# Tuning a nanobody against a hydrogenase maturation factor

The target is a hydrogenase maturation factor, or possibly one domain of it: MCLAVPAKIISVEDGVAEVDLNGTTYKASLMLTPEAKTGDYILLHTGYAIQVIDEKDALETLEIFKQMEML

The starting nanobody, numbered sequentially rather than by an antibody scheme: EVQLVESGGGLVQAGGSLRLSCAASGFTVSDYNMGWYRQAPGKQRVVVASILRNGNTIYPDSVKGRFTISRDNAKNTVYLQMNSLKPEDTAVYYCAKYIYDDDGAGQHWGQGTQVTVSS

Predicted complex (target, then binder):
């Protein structure tokens, strides 16, 4: 997918986050979002966390993607 | 009070175009994710376009390239431009405001506008 997708940070080590996206874990660089921490939601794009987003917006956006069968 | 009022539906021949409008009141459309859904007789209501707060748009494959969602923040209005219409696009089209609250994800709906595409 070419879209940025919301994901939850489950751990952070040395500038790299493990993020949960619909039950699957991915790695995301925090180079662009160094303030991000465990428990935050981020937009995942091309291996980067490009933005920290609020939880309600993340969950709402994930529901839209689910309804369009994109996850 | 949140209100969504759809207009612009009607009867159109296959291959034709329509533009639907959704006039919103009680909130600012650019502060929320907004969408268009449709419901054909006997079927579930399904999403056909969404516009996110950041302006990004999302479409299912069935309408991608034919439908375009947009908004005019000055008029507090969301649009759906429908091109290359097919008989299977016949449905009641609903404007939606996405919400997330204590009950989970949901939508506020308008009353709907009928689109009928004749072959």
């Amino acid at each position: 997918m070419c879209l940025a997708v919301p994901a939850k940070i489950i751990s952070v080590e040395d500038g790299v986050a493990e993020v949960d996206l619909n039950g699957t874990t991915y790695k995301a660089s925090l180079m662009l979002t160094p303030e991000a921490k465990t428990g935050d939601y981020i937009l995942l794009h091309t291996g980067y966390a490009i933005q920290v987003i609020d939880e309600k917006d993340a969950l709402e956006t994930l529901e839209i993607f689910k309804q369009m069968e994109m996850l | 009070e949140v209100q969504l009022v759809e207009s612009g539906g009607g009867l159109v021949q296959a291959g034709g175009s329509l533009r639907l409008s959704c006039a919103a009141s009680g909130f600012t459309v650019s502060d929320y994710n907004m969408g268009w859904y449709r419901q054909a007789p006997g079927k579930q209501r399904v999403v056909v376009a969404s516009i996110l707060r950041n302006g990004n748009t999302i479409y299912p494959d069935s309408v991608k390239g034919r439908f375009t969602i947009s908004r005019d923040n000055a008029k507090n209005t969301v649009y759906l431009q429908m091109n290359s219409l097919k008989p299977e696009d016949t449905a009641v089209y609903y404007c939606a405001k996405y919400i997330y609250d204590d009950d989970g994800a949901g939508q506020h709906w308008g009353q709907g506008t009928q689109v009928t595409v004749s072959s």

Every structure and change in binding described here is a prediction, not a measurement.

## The binder's loops and the target's acidic patch

The first mutant is Arg53Asp, in the binder's CDR2 loop, where the arginine lies against the target's Asp57 and forms a salt bridge with it. Where this substitution is made, predicted affinity drops steeply, and the starting design remains the parent sequence. The mutant has no reliable binding pose. A likely reason is that an attraction to Asp57 has become a repulsion.

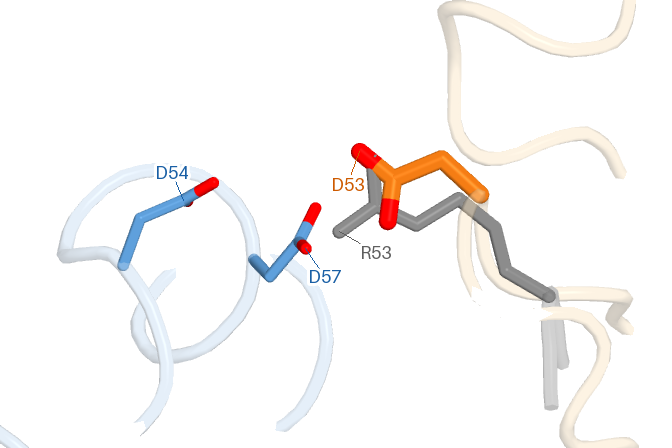
Arg53Asp near the target's Asp54 and Asp57, with the old side chain in gray, the new one in orange and target residues in blue. Each close-up shows one of several predicted models, with close polar atoms joined by dashes; some don't hold up in repeat predictions, and the text doesn't count them.

Tyr98Arg replaces a CDR3 ring that rests on the target's Glu60 and Ile64. For this variant, the computed strength of binding shrinks, so Tyr98 stays. The arginine cannot be placed with confidence, but a positive charge near Glu60 apparently does not make up for losing a flat ring against Ile64.

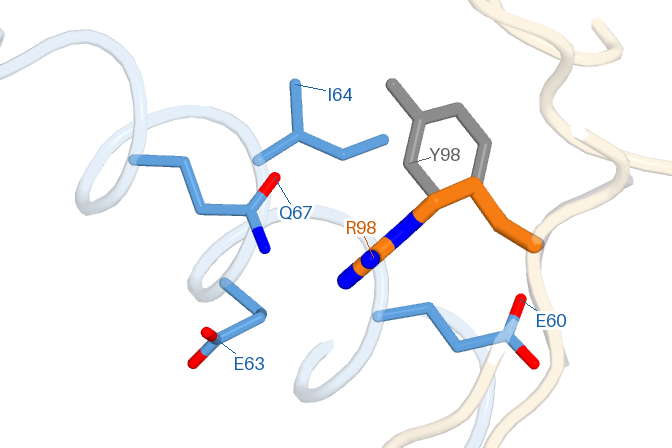
Tyr98Arg with the target's Glu60, Glu63, Ile64 and Gln67.

Next door, Ile99Tyr changes a residue that hydrogen-bonds to the target's Glu60 through its backbone. The substitution leaves predicted affinity higher, and this mutant becomes the parent sequence. Tyr99 makes the same backbone bond, so the contacts do not explain the gain.

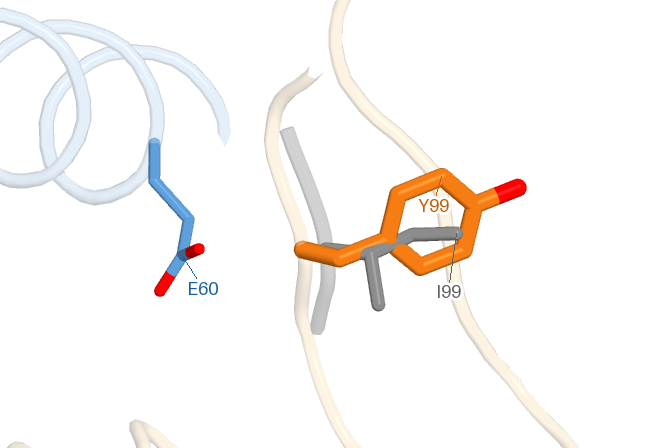
Ile99Tyr beside the target's Glu60.

Ser50Trp+Arg53His+Tyr99Arg spans CDR2 and CDR3. In the parent sequence, Ser50 grazes the target's Ile64 and Met68, Arg53 forms salt bridges with its Asp57 and Glu60, and Tyr99 has the backbone bond to Glu60. Under these substitutions, modelled affinity goes down, and none is kept.

Trp50 settles against Ile64 and Met68, His53 hydrogen-bonds to Asp57, and Arg99 takes over the salt bridges, while the binder's Ala105 loses touch with the target's Glu63. The new contacts look sensible but seem not to repay what is lost, and no single substitution can be blamed.

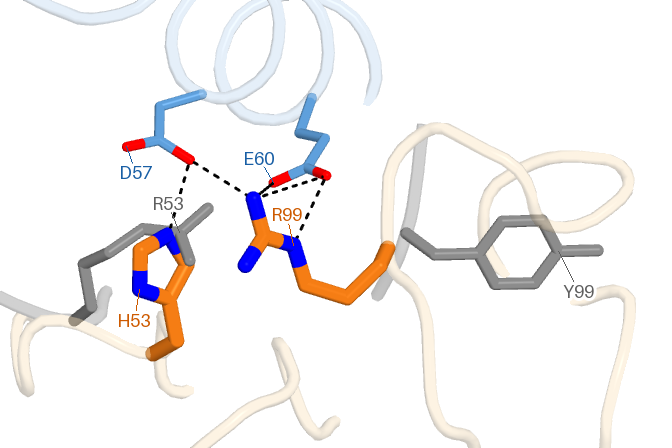
Tyr99Arg and Arg53His with the target's Asp57 and Glu60.

Arg53Ile puts a hydrocarbon side chain in place of the arginine that pairs with the target's Asp57 and Glu60. Where this substitution is made alone, expected affinity falls sharply, and the parent sequence stands. No dependable pose emerges, which suggests that this particular parent relies on those salt bridges to hold its position.

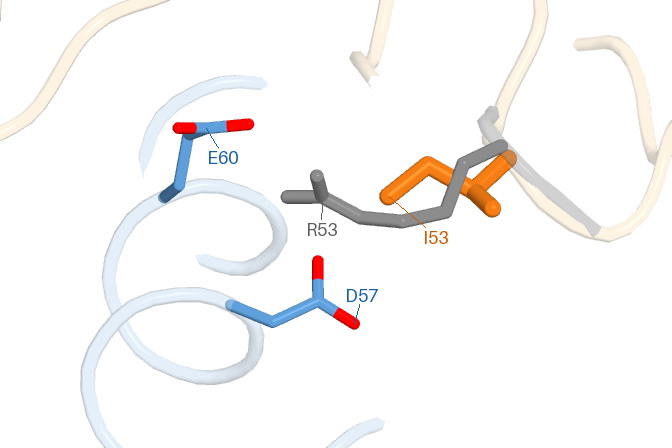
Arg53Ile laid onto the parent's pose, near the target's Asp57 and Glu60.

## CDR1 and its neighbours along the target's helix

Asn33Asp+Arg53Leu+Ile58Leu brings in CDR1, where Asn33 hydrogen-bonds to the target's Glu60 and touches Ile64. Arg53 supplies its salt bridges, and Ile58 sits against the target's Phe65, Met68 and Met70. For this variant, predicted binding weakens, and the parent sequence is unchanged.

The nanobody adopts a different pose, with Asp33 hydrogen-bonded to the target's Tyr48, Leu58 on its Leu32, and Leu53 without a lasting partner. Adding an acid and removing a base near Glu60 may make the original site less attractive, though the effects cannot be separated.

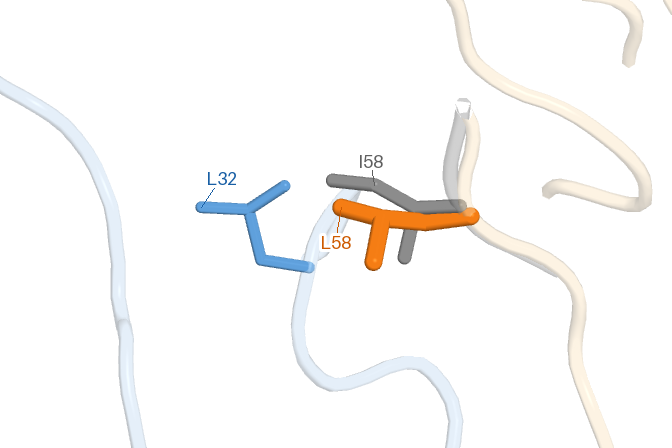
Ile58Leu beside the target's Leu32, with the parent laid onto the new pose.

Asn33Tyr exchanges that same small amide, with its hold on the target's Glu60 and Ile64, for an aromatic ring. This leaves computed affinity far lower, so Asn33 is retained. There is no trustworthy pose to inspect, but the ring is probably too large for a spot so close to the helix.

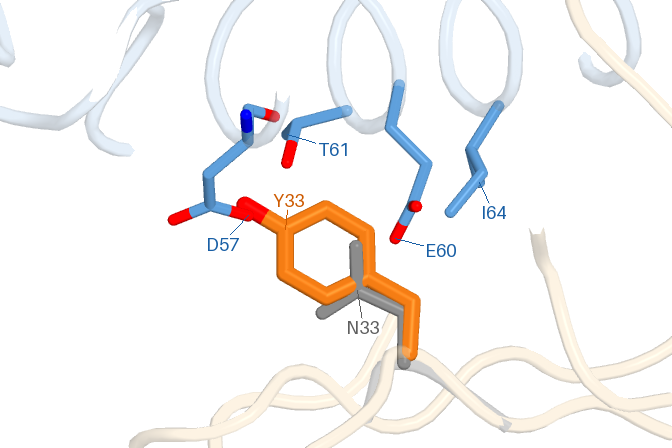
Asn33Tyr laid onto the parent's pose, among the target's Asp57, Glu60, Thr61 and Ile64.

## CDR2 and CDR3 at the edges of the site

Asn56Gln lengthens a CDR2 side chain that has no consistent contact with the target. Under this substitution, predicted affinity goes up substantially, and the mutant becomes the parent sequence. Gln56 lies against the target's Leu3 and hydrogen-bonds to the backbone of Ala4, so the extra methylene seems to bring the amide within reach of the N-terminal loop. Over in CDR3, the binder's Asp102 also gains a salt bridge to the target's Lys56.

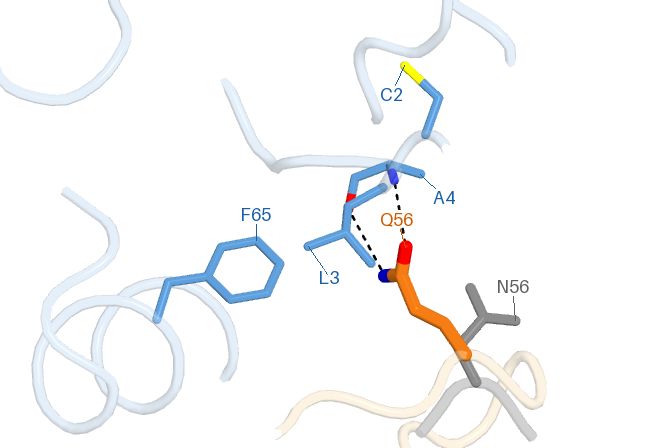
Asn56Gln with the target's Cys2, Leu3, Ala4 and Phe65.

Gln56Glu keeps the length of the side chain that reaches the target's Leu3 and Ala4 but turns its amide into an acid. Where this change is made, modelled affinity plunges, and Gln56 stays. The pose shifts and Glu56 finds no stable partner. The binder also loses Tyr100's backbone bond to the target's Glu60, along with the Asp102 salt bridge. A negative charge is plausibly a poor match for this uncharged loop.

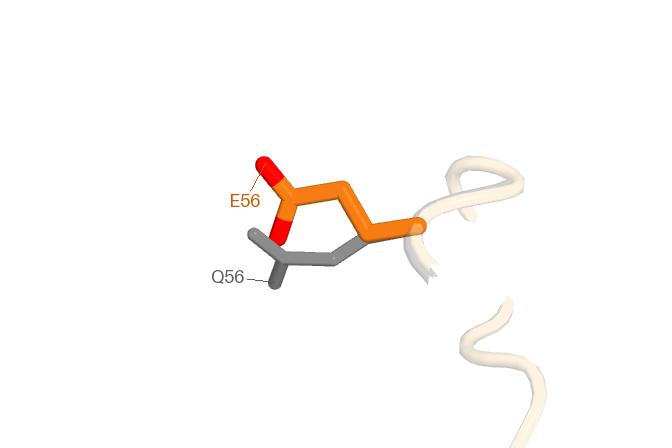
Gln56Glu with the parent laid onto the new pose and no target residue close enough to be drawn.

Tyr99Ile restores the starting residue at a position that now only brushes the target's Glu60. For this variant, the expected strength of binding shrinks, so the parent sequence keeps its tyrosine. Ile99 makes equally little contact, but the binder's Asp102 loses its salt bridge to the target's Lys56. An aromatic ring here may help indirectly, by shaping CDR3.

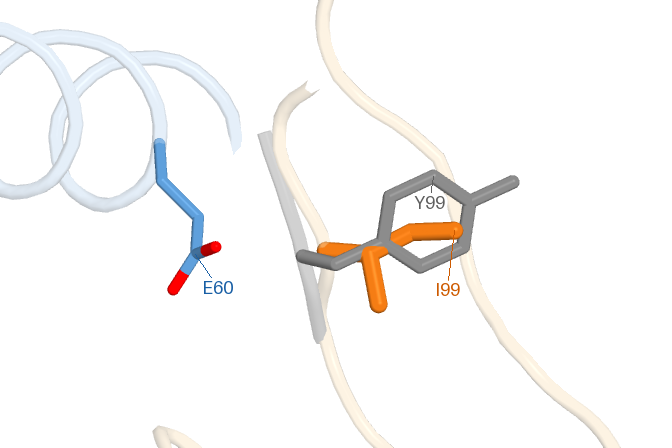
Tyr99Ile near the target's Glu60.

## The hydrophobic patch and the contacts around it

Arg53Ile+Ile58Leu+Tyr99Phe alters the arginine paired with the target's Asp57 and Glu60, the isoleucine on its Phe65, Met68 and Met70, and the tyrosine that skims Glu60. Together, the substitutions leave predicted affinity higher, and all three pass into the parent sequence.

Leu58 holds the same hydrophobic patch and also reaches the target's Leu3, while the binder's Gln56 now nestles against Ala4. Phe99 still hardly meets Glu60, Ile53 has no regular partner, and the binder's Leu52 leaves the target's Thr61. Arg53Ile was very costly alone in an earlier parent, so the grip on the N-terminal loop may have made its salt bridges dispensable. This mutant cannot show which substitution drives the gain.

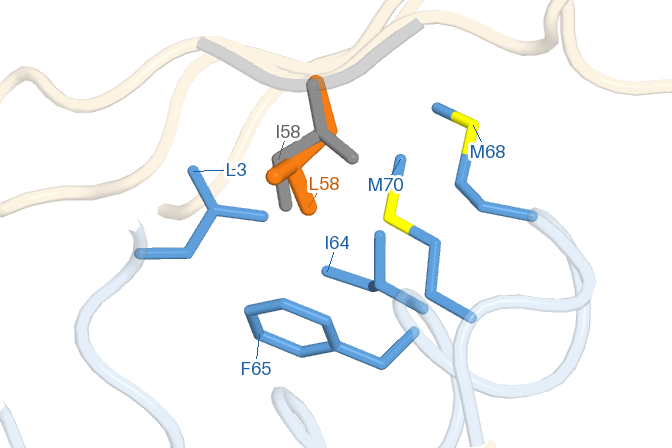
Ile58Leu among the target's Leu3, Ile64, Phe65, Met68 and Met70.

Tyr100Leu replaces a CDR3 residue that lies across the target's Lys56, Leu59 and Glu60 and makes a backbone hydrogen bond to Glu60. Under this substitution, computed affinity goes down, and Tyr100 is kept. Leu100 still touches Lys56 and Leu59 but lets go of Glu60. The binder's Leu52 regains the target's Thr61, but Asp102 loses its salt bridge and Tyr37 its packing against the target's Gln67. The broad ring probably seats CDR3 on the helix better than leucine can.

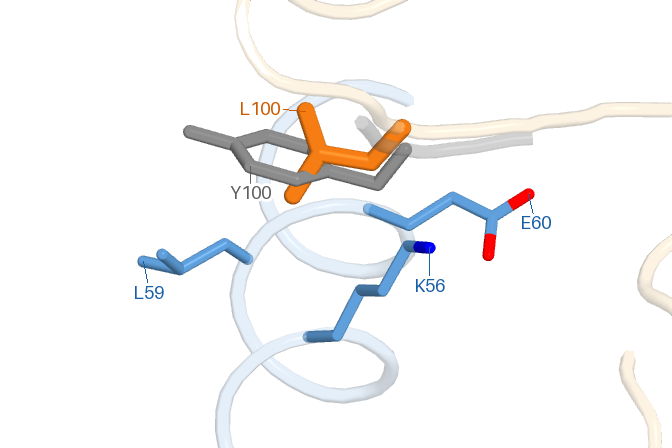
Tyr100Leu with the target's Lys56, Leu59 and Glu60.

Gln56Glu comes up again in the current parent sequence, where the glutamine touches the target's Leu3 and Ala4 and bonds to the Ala4 backbone. Where it is made, predicted affinity again falls a long way, and the glutamine remains. This time Glu56 keeps both the Leu3 contact and the hydrogen bond, and the binder's Leu52 returns to the target's Thr61. The contacts hardly explain so large a loss, which may reflect the cost of stripping water from a charged group.

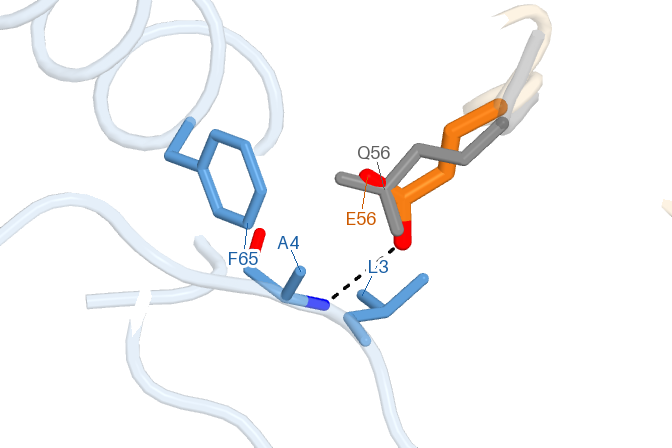
Gln56Glu beside the target's Leu3, Ala4 and Phe65.

Leu58Val shortens the side chain that spans the target's Leu3, Phe65, Met68 and Met70. For this variant, modelled binding weakens, so Leu58 stays. Val58 holds the rest of the patch but misses Leu3. Elsewhere, the binder's Leu52 picks up Phe65 and its Tyr37 stops packing against the target's Gln67. Reach seems to matter here as well as hydrophobicity.

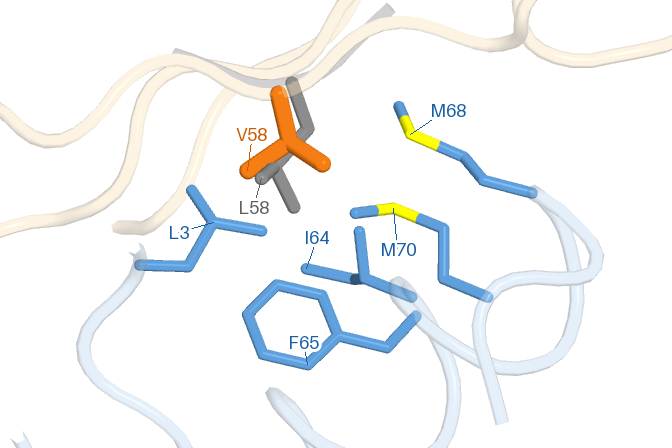
Leu58Val among the target's Leu3, Ile64, Phe65, Met68 and Met70.

Gln56Ile+Leu58Tyr+Tyr100Lys changes the residues that meet, respectively, the target's N-terminal loop, its Phe65 patch and its helix around Leu59. The combination leaves expected affinity much lower and is not carried forward. No convincing pose is found. Losing the amide at 56, crowding the patch at 58 and putting a positive charge near the target's Lys56 could each contribute.

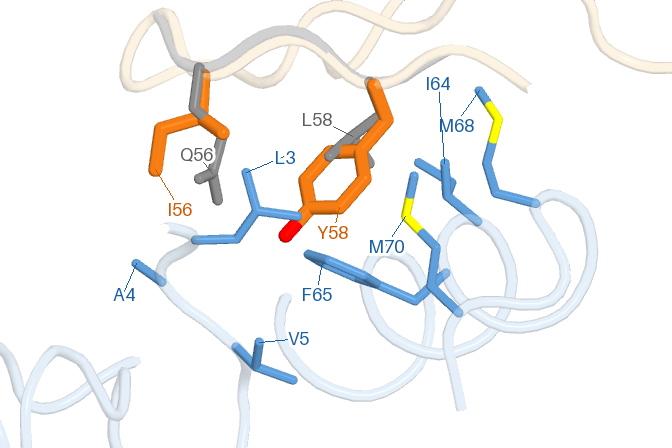
Leu58Tyr and Gln56Ile laid onto the parent's pose, near target residues including Leu3, Ala4, Phe65, Met68 and Met70.

## The helix face around the target's Glu60

Tyr98Asp puts a short acid in place of the ring covering the target's Glu60 and Ile64. Under this substitution, predicted affinity goes down sharply, and the parent sequence stands. Asp98 sits close to the like-charged Glu60 and no longer reaches Ile64. Although the binder's Leu52 regains the target's Thr61, Tyr100 loses its backbone bond, and Tyr37 and Ala105 lose their packing on the helix. Charge repulsion and the missing ring probably loosen this whole face.

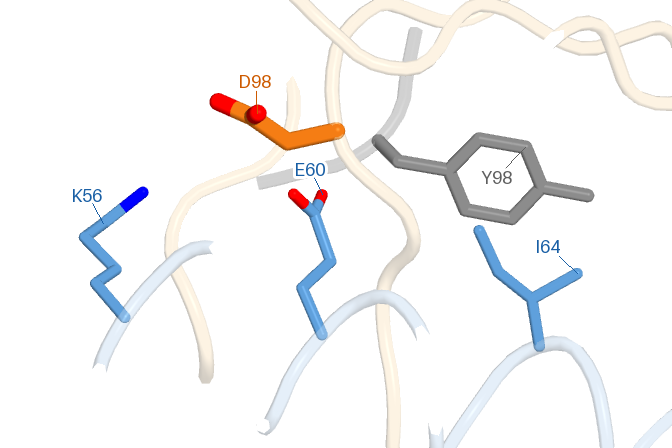
Tyr98Asp with the target's Lys56, Glu60 and Ile64.

Asn33Val+Gln56Ile+Asp102Glu makes a substitution in each CDR. Asn33 now hydrogen-bonds to the target's Glu60 and Thr61 and touches Ile64, Gln56 holds the target's Leu3 and Ala4, and Asp102 pairs with its Lys56. Where these changes are made, computed affinity drops steeply, and none is kept. The pose is too uncertain to read. Replacing hydrogen-bonding amides with branched hydrocarbons is a plausible cause, though the longer acid at 102 may also play a part.

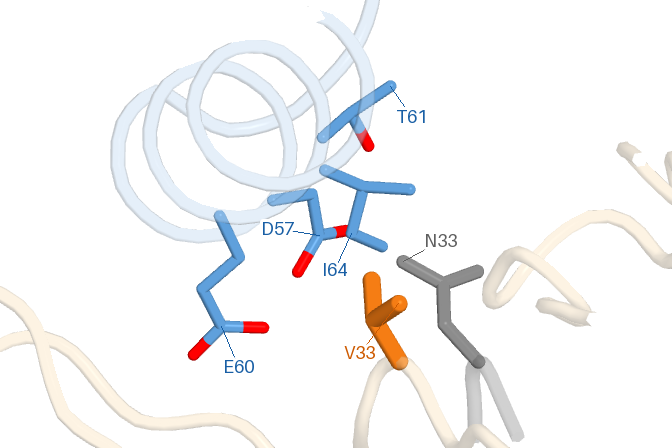
Asn33Val with the target's Asp57, Glu60, Thr61 and Ile64.

## The interface as a whole

The best design carries Arg53Ile+Asn56Gln+Ile58Leu+Ile99Phe. Its interface is modelled with confidence, and it is predicted to bind far better than the starting nanobody.

Its sequence is: EVQLVESGGGLVQAGGSLRLSCAASGFTVSDYNMGWYRQAPGKQRVVVASILINGQTLYPDSVKGRFTISRDNAKNTVYLQMNSLKPEDTAVYYCAKYFYDDDGAGQHWGQGTQVTVSS

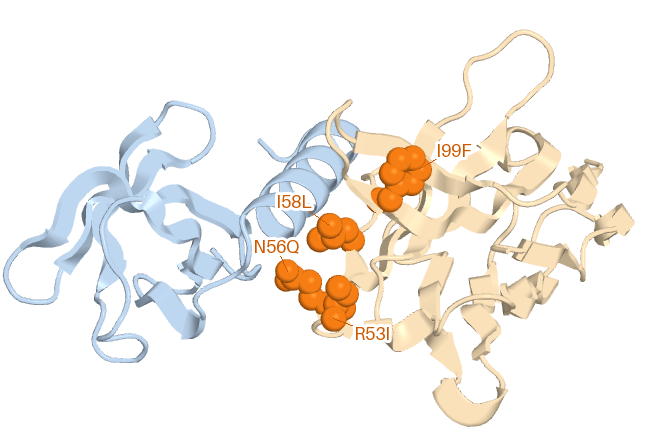
The whole final complex, with the target in pale blue, the binder in pale orange and the side chains that differ from the start as orange spheres.

Along the target's helix, the predictions favor a small, neutral hydrogen-bonding residue at binder position 33, where asparagine meets Glu60 and Thr61, and tyrosines at 98 and 100 to cover the helix surface. The binder's Asp102 pairs with the target's Lys56, and its Ala105 touches Glu63. Framework residues Tyr37, Val47 and Pro60 cover the target's Gln67 and Met68, although no mutant tests them.

At the target's N-terminal loop and hydrophobic patch, the predictions favor reach: glutamine at binder position 56 to bond with the Ala4 backbone, and leucine at 58 to span Leu3, Phe65, Met68 and Met70. An aromatic residue is preferred at 99 despite making little contact. Arginine at 53 appears important in the early parents, but the best design does without it.

The substitutions to avoid, on these predictions, are acids at binder positions 53, 56 and 98, a bulky ring at 33, a shorter side chain at 58, and the loss of the ring at 98 or 100.